# Nanobody design review: a SWIM-type domain-containing protein

The target is a SWIM-type domain-containing protein from Thermoprotei.

Target sequence: MPRSALTHAMSEARHNREAMNRIISKAAWLILDGRVIRISDIMYYVMGRKNRHIVRVDGGKLVCTCEGFKERGICSHVVAVSTVMWLSSGYEYLDEWVRARVERELKLLGRQPIR

Starting nanobody, numbered sequentially along its chain: QVQLVESGGGMVQPGGSLRLSCAASGFTDDPHMESWVRRAPGKGPEWVSTIVQDDGSTYYADSVKGRFTISRDNAKNTLYLQMNSLKPEDTALYYCARVTVDVVTLPISHYWGQGTQVTVSS

Predicted structure:
Amino acid sequence: MPRSALTHAMSEARHNREAMNRIISKAAWLILDGRVIRISDIMYYVMGRKNRHIVRVDGGKLVCTCEGFKERGICSHVVAVSTVMWLSSGYEYLDEWVRARVERELKLLGRQPIR
Amino acid sequence: QVQLVESGGGMVQPGGSLRLSCAASGFTDDPHMESWVRRAPGKGPEWVSTIVQDDGSTYYADSVKGRFTISRDNAKNTLYLQMNSLKPEDTALYYCARVTVDVVTLPISHYWGQGTQVTVSS
């Protein structure tokens, strides 16, 4: 294998690993900062820094409205929701501040088309 | 094959300190995060703290900020939780948990140990 081709393959592998590391880091922040909000058994609201995303169960799998999920089939929102679903029945890790924020955001969603 | 083993729990008076350890073995070198999760009697699990393997970033639940410190010794493949200024409400079974993403197939895998009991008696 030529040196330039090997260097490119190594760079591409490093880039993919770096993308997954960023996804995990963002998921950790979403979970611990109380940004994963359970709306129902099949729908979660995830609050990023600037954007909000819907993660839902579709055909037994988690899907997200974000572009990263559309492009890659995985995103920080799906990792965060999968982890919250795995360990809890949802509501018990939410503190009162997160609960009040959820109520406000649900009122906004109820006034707008969800789909 | 893969294993997470917690230790370091025990009984302590309010205001006391404990250090929990979690030894990991058998895991592949995939992107992951490691967490401490606690379950108090009659309650569901509560995320306490997380450390991301890649850059060492740490995160804490509001209820433990300033009192608990998560850290890792990569040479020993061991996760720690230093717990200071312990309160009765910290009484729980503490688990270490690991979340990995397989970069080839993209499945998310979740692992946890058997837990170690922390009891803060008032």

Every structure and binding outcome here comes from computation, not experiment.

## Methionine 33 to alanine, tyrosine 59 to glutamate, leucine 106 to alanine

Together, these binder edits are likely a setback relative to the starting design. Ala33 loses target Ala28 and only grazes Ile24, while Ala106 keeps target Ile74 but loses Met20. Glu59 retains the tyrosine's packing partners without its hydrogen bond to target Ser25. Reduced hydrophobic contact is a plausible cause, though no edit is isolated.

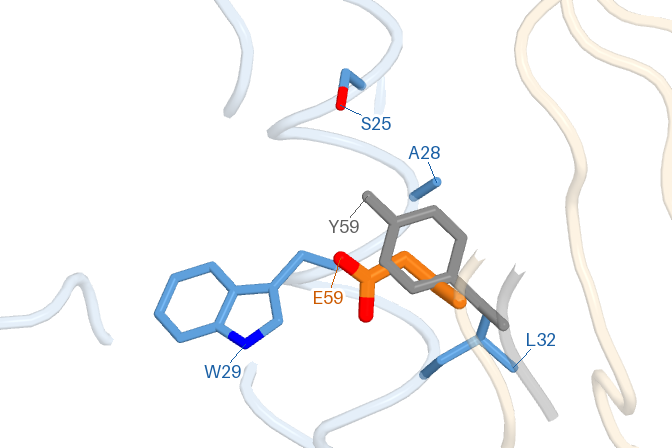
Tyrosine 59 to glutamate, with the old side chain gray, the new one orange, and target Ser25, Ala28, Trp29 and Leu32 blue. These views use one predicted model apiece and draw its polar contacts as dashes; only those that persist from model to model count as bonds in the text.

## Proline 31 to tyrosine, aspartate 54 to arginine

With these edits in place, predicted binding is far weaker than for the starting design. Pro31 originally rests against target Arg17, Met20 and Asn21, and Asp54 hydrogen-bonds to that same asparagine. The variant has no reliable pose, so crowding by two larger side chains is only an inference.

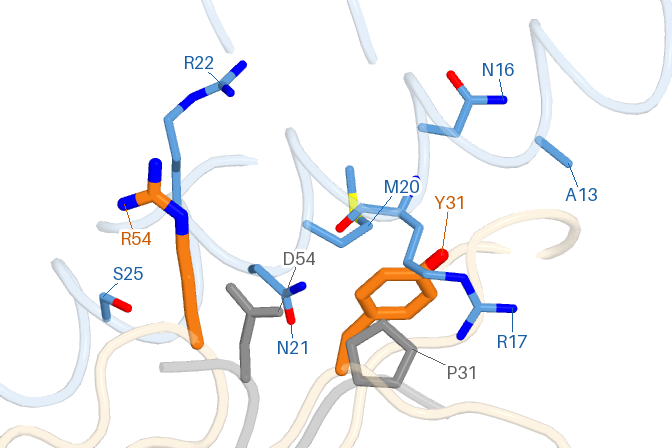
Proline 31 to tyrosine and aspartate 54 to arginine, with target residues including Arg17, Met20 and Asn21.

## Proline 31 to tryptophan, valine 103 to isoleucine

The predicted effect of this pair is much weaker binding. Both original residues touch target Met20, and the variant cannot be placed with confidence. A bulky aromatic may fit poorly where the compact proline sits, but neither this variant nor the previous one tests that alone.

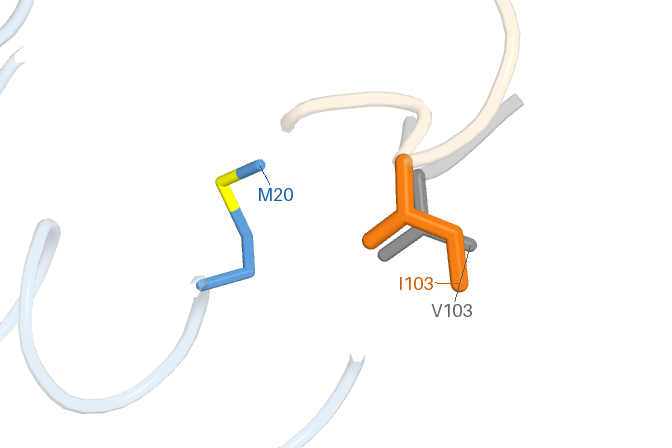
Valine 103 to isoleucine beside target Met20.

## Histidine 110 to leucine

This edit is predicted to undermine the interaction severely. His110, in CDR3, lies against target Ser82, Thr83 and Trp86 and hydrogen-bonds to the threonine. Leucine offers neither a ring nor polar side-chain atoms, which may explain why no dependable pose emerges.

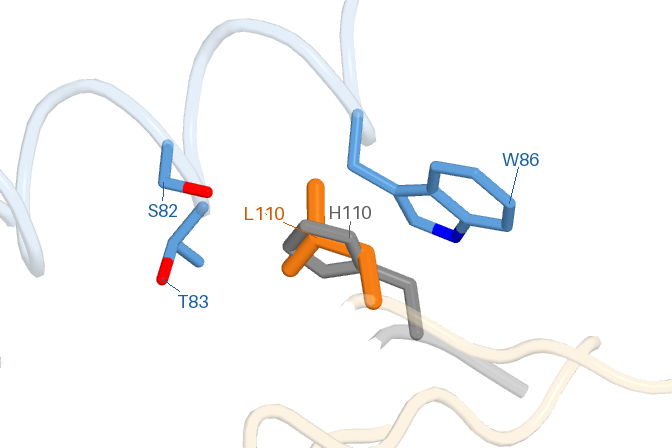
Histidine 110 to leucine with target Ser82, Thr83 and Trp86.

## Histidine 32 to tyrosine, methionine 33 to phenylalanine, leucine 106 to phenylalanine

This combination is likely an improvement. Phe106 keeps the leucine's contacts with target Met20 and Ile74 and also reaches Asn16 and Arg72. In CDR1, Phe33 covers target Ile24 and Ala28 as methionine does, and Tyr32 still only brushes Ile24.

Elsewhere, binder Thr50 gains target Leu32, binder Pro45 loses target Leu87, and binder Tyr59 loses its hydrogen bond to target Ser25. The wider reach of Phe106 may outweigh those losses, but the credit belongs to the set. All three edits carry forward into the working design.

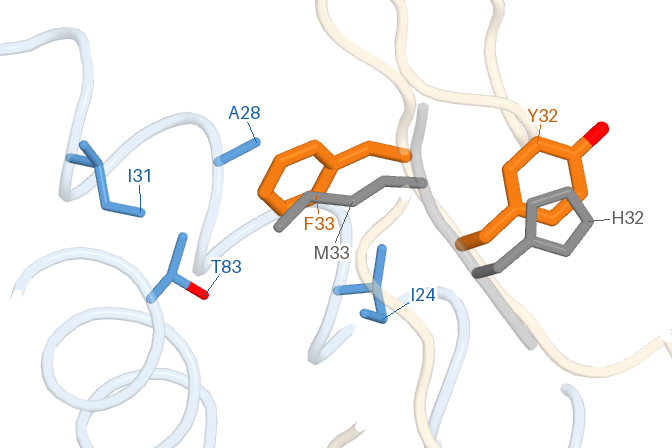
Methionine 33 to phenylalanine and histidine 32 to tyrosine, with target Ile24, Ala28, Ile31 and Thr83.

## Histidine 110 to leucine, alongside Tyr32, Phe33 and Phe106

With leucine at 110, modelled binding is far weaker than for the working design. The edit again removes the ring that meets target Trp86 and bonds to Thr83, and again the pose is uncertain. The new aromatics do not appear to compensate.

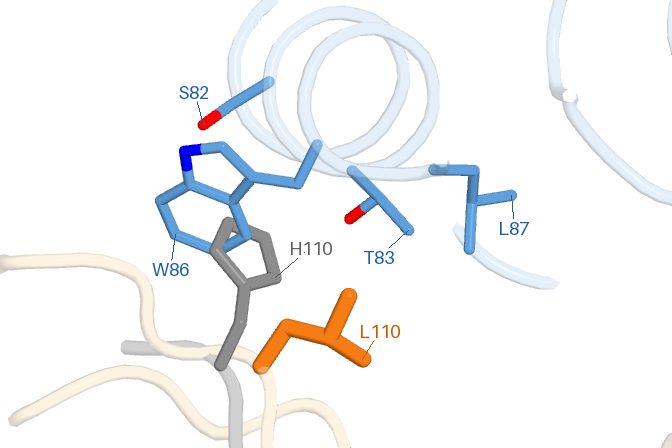
Histidine 110 to leucine with target Ser82, Thr83, Trp86 and Leu87.

## Phenylalanine 106 to glycine

The expected effect of glycine here is weaker binding. Packing against target Asn16, Met20, Arg72 and Ile74 dwindles to a faint touch on Ile74. This patch seems to reward a large hydrophobic side chain, consistent with the earlier variant containing Ala106.

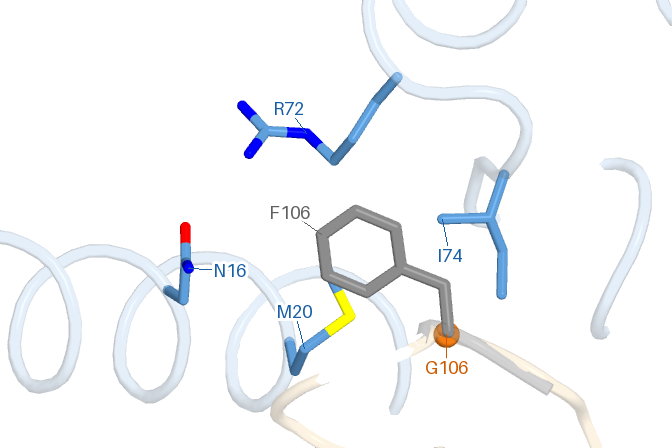
Phenylalanine 106 to glycine with target Asn16, Met20, Arg72 and Ile74.

## Glutamine 53 to leucine, threonine 100 to phenylalanine, phenylalanine 106 to isoleucine

Due to these edits, the predicted interaction is badly undermined. In the working design, Gln53 skims target Asn21 and Thr100 skims target Ile24, whereas Phe106 is well engaged. Without a trustworthy pose, added bulk at 100 cannot be separated from lost polarity at 53 or the missing ring at 106.

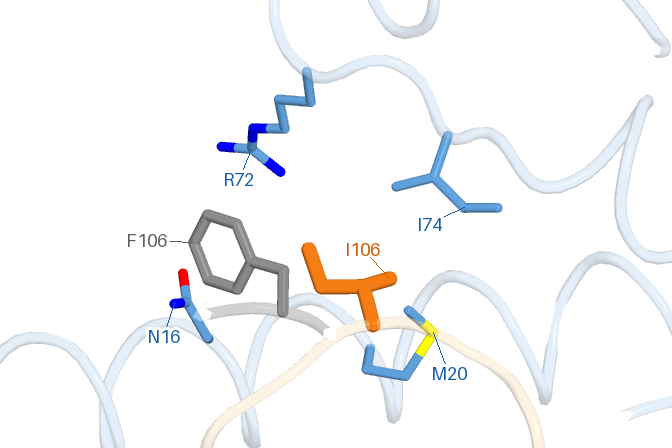
Phenylalanine 106 to isoleucine with target Asn16, Met20, Arg72 and Ile74.

## Threonine 100 to phenylalanine, histidine 110 to phenylalanine

This pair is likely a major setback. Phe110 still sits against target Ser82, Thr83 and Trp86, but cannot make the histidine's hydrogen bond. Phe100, like threonine, hardly reaches target Ile24. A ring alone may be insufficient at 110, although Phe100 could also be responsible.

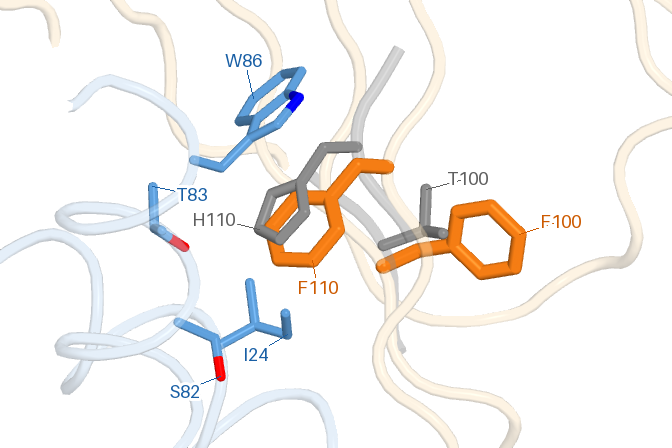
Histidine 110 to phenylalanine and threonine 100 to phenylalanine, with target Ile24, Ser82, Thr83 and Trp86.

## Tyrosine 32 to leucine

With leucine at 32, binding is expected to be far weaker than for the working design. Tyr32 has only marginal contact with target Ile24, yet replacing it changes the pose, and Leu32 meets target Tyr45 instead. The ring may matter mainly for supporting the binder's own loops.

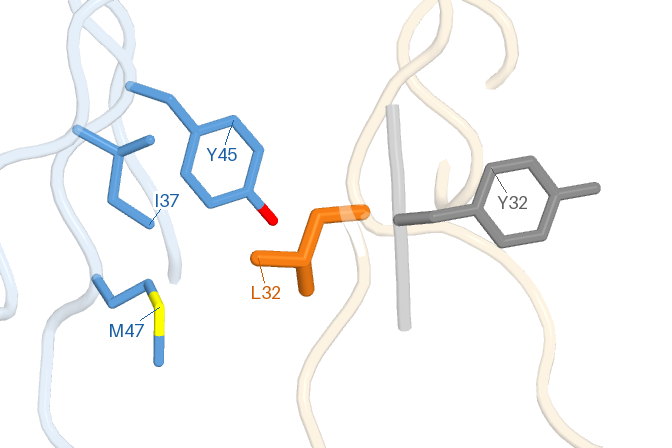
Tyrosine 32 to leucine, with the old binder laid onto the new pose beside target Ile37, Tyr45 and Met47.

## Aspartate 54 to serine

The predicted effect of this CDR2 edit is stronger binding. In the working design Asp54 touches target Asn21 without its original hydrogen bond, and Ser54 does the same, so contacts do not explain the gain. A small neutral group may cost less to shield from water than a carboxylate. Ser54 is kept.

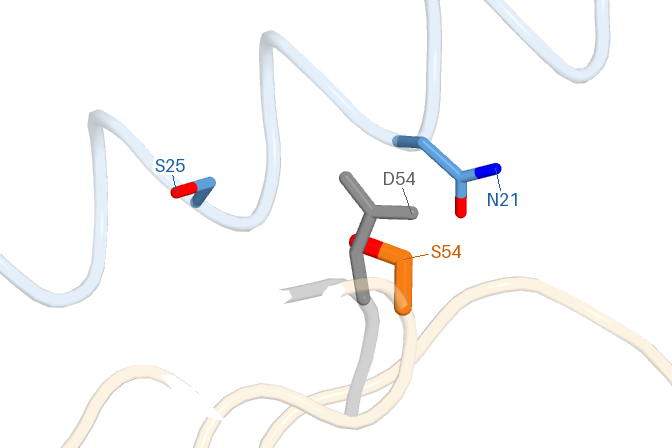
Aspartate 54 to serine with target Asn21 and Ser25.

## Threonine 100 to serine, proline 107 to glutamate

These CDR3 edits are predicted to reinforce the interaction. Position 100 still just grazes target Ile24, neither residue at 107 makes a steady target contact, and binder Val101 loses target Ile74. The contacts offer no explanation, though loop shape or charge might contribute. Both edits join the working design.

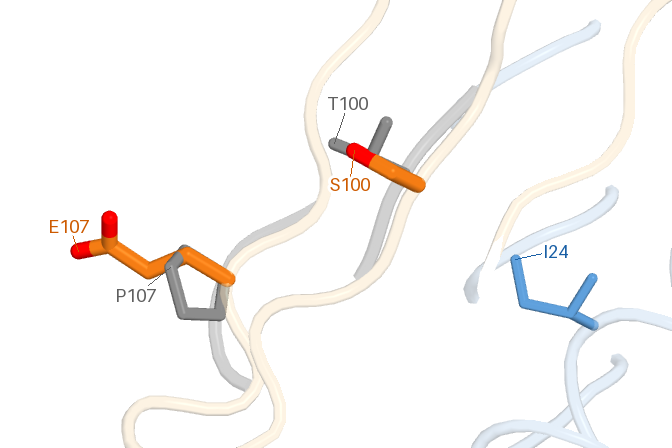
Threonine 100 to serine and proline 107 to glutamate, with target Ile24.

## Aspartate 30 to glycine, histidine 110 to tyrosine

This variant is likely a setback. His110 now hydrogen-bonds to target Ser82 and to both the side chain and backbone of Thr83. Tyr110 preserves the packing but bonds only to Ser82. Position 30 stays at the fringe of target Arg17.

Binder Asp29 also loses its backbone hydrogen bond to target Arg17, while binder Phe33 and Ile108 lose target Ala27 and Ile74, respectively. The longer tyrosine may fit less well, or glycine may loosen CDR1.

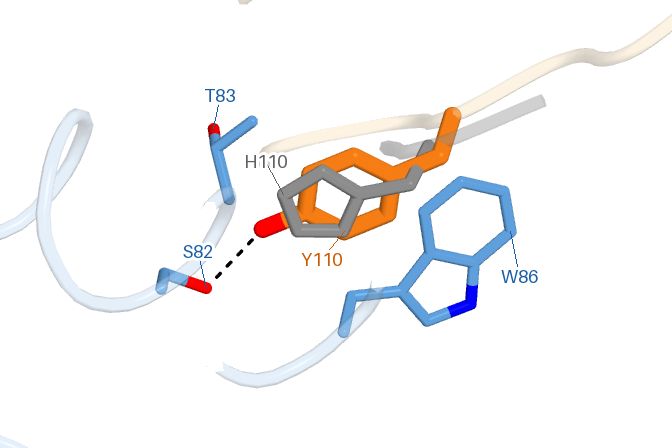
Histidine 110 to tyrosine with target Ser82, Thr83 and Trp86.

## Tyrosine 32 to valine

With valine at 32, computed binding is far weaker than for the working design. Val32 engages target Ile24 more closely than tyrosine does, and binder Ile108 gains target Ser82. In the binder's framework, however, Val37 loses target Leu87 and Trp47 loses target Ile31 and Thr83. As with leucine, removing the ring seems to disturb how the nanobody sits.

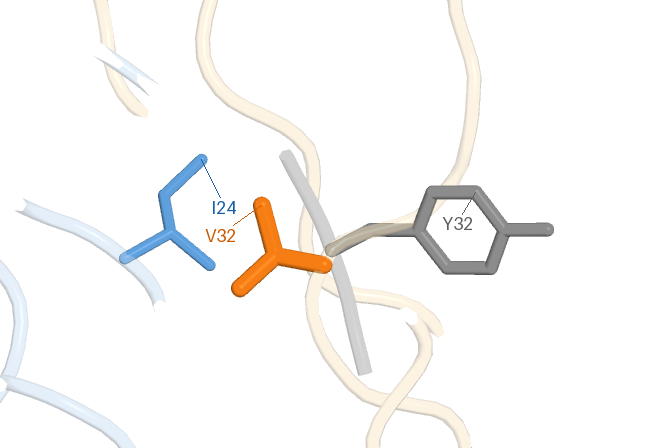
Tyrosine 32 to valine, with the old binder laid onto the new pose beside target Ile24.

## Aspartate 30 to lysine

This edit is expected to leave binding neither stronger nor weaker. Both residues only skim target Arg17, although binder Pro31 gains contact with that arginine. Tolerance of a reversed charge suggests that position 30 mostly faces solvent. The working design keeps Asp30.

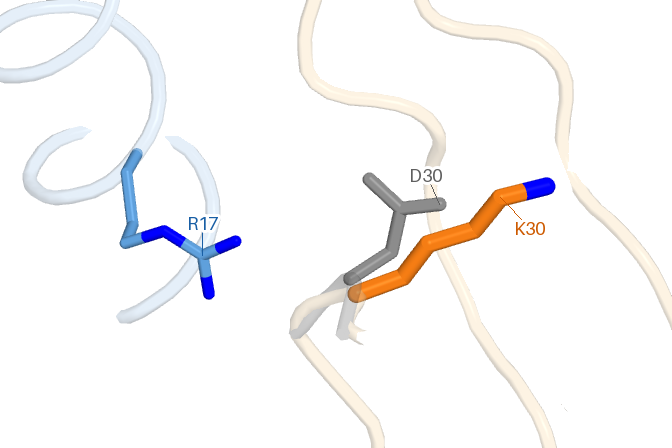
Aspartate 30 to lysine beside target Arg17.

## Aspartate 29 to glycine, phenylalanine 33 to asparagine, valine 99 to leucine

Due to these edits, the modelled interaction is undermined. Gly29 retains the backbone hydrogen bond to target Arg17, and Leu99 firms up light contacts with target Ile24 and Val79. Asn33 keeps target Ile24 but loses Ala27 and Ala28. Among other shifts, binder Thr50 trades target Leu32 for Ala28, and binder Val103 loses target Met20. A small polar residue at 33 probably suits this nonpolar patch poorly, though its effect is not isolated.

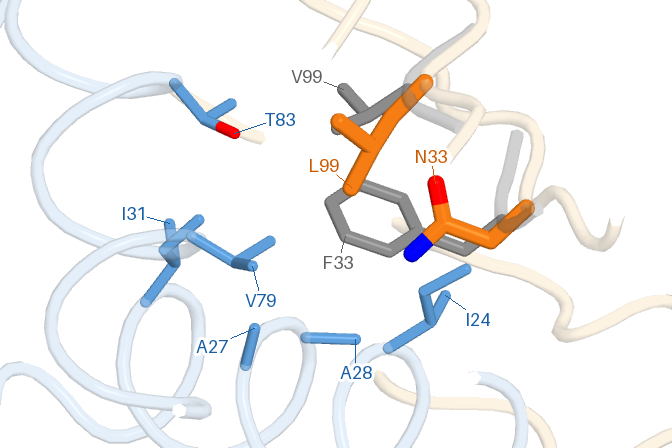
Phenylalanine 33 to asparagine and valine 99 to leucine, with target residues including Ile24, Ala27, Ala28 and Val79.

## The final design

The best design comes from the variant adding threonine 100 to serine and proline 107 to glutamate. It also carries Tyr32, Phe33, Ser54 and Phe106. Its interface is modelled with confidence, and its predicted binding is far stronger than at the start.

Final sequence: QVQLVESGGGMVQPGGSLRLSCAASGFTDDPYFESWVRRAPGKGPEWVSTIVQSDGSTYYADSVKGRFTISRDNAKNTLYLQMNSLKPEDTALYYCARVSVDVVTFEISHYWGQGTQVTVSS

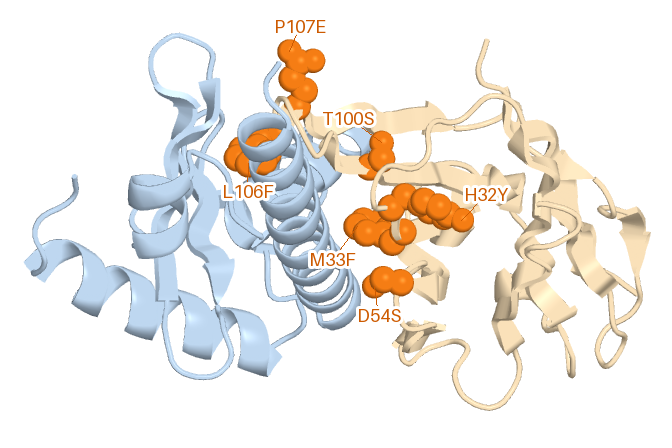
The final complex, with the target pale blue, the binder pale orange and side chains that differ from the start as orange spheres.

## What this target wants from a binder

The predictions favor broad hydrophobic coverage of a mostly helical site. Binder Phe33 covers target Ile24, Ala27 and Ala28, while binder Phe106 spans target Met20 and Ile74. Binder Tyr59 lies against target Trp29 and Leu32. Binder Val37, Trp47, Ala97, Val101, Ile108 and Trp112 extend the nonpolar surface, though no edit tests them.

At binder position 110, the predictions favor histidine, which combines packing on target Trp86 with hydrogen bonds to Ser82 and Thr83. They also favor a ring at binder position 32, serine at 54, and Ser100 with Glu107 as a pair. Position 30 tolerates either charge.

The clearest choices to avoid are leucine at 110, leucine or valine at 32, and glycine at 106. Bulky aromatics at 31 or 100 and small residues at 33 also look unfavorable, but that evidence comes only from combined edits.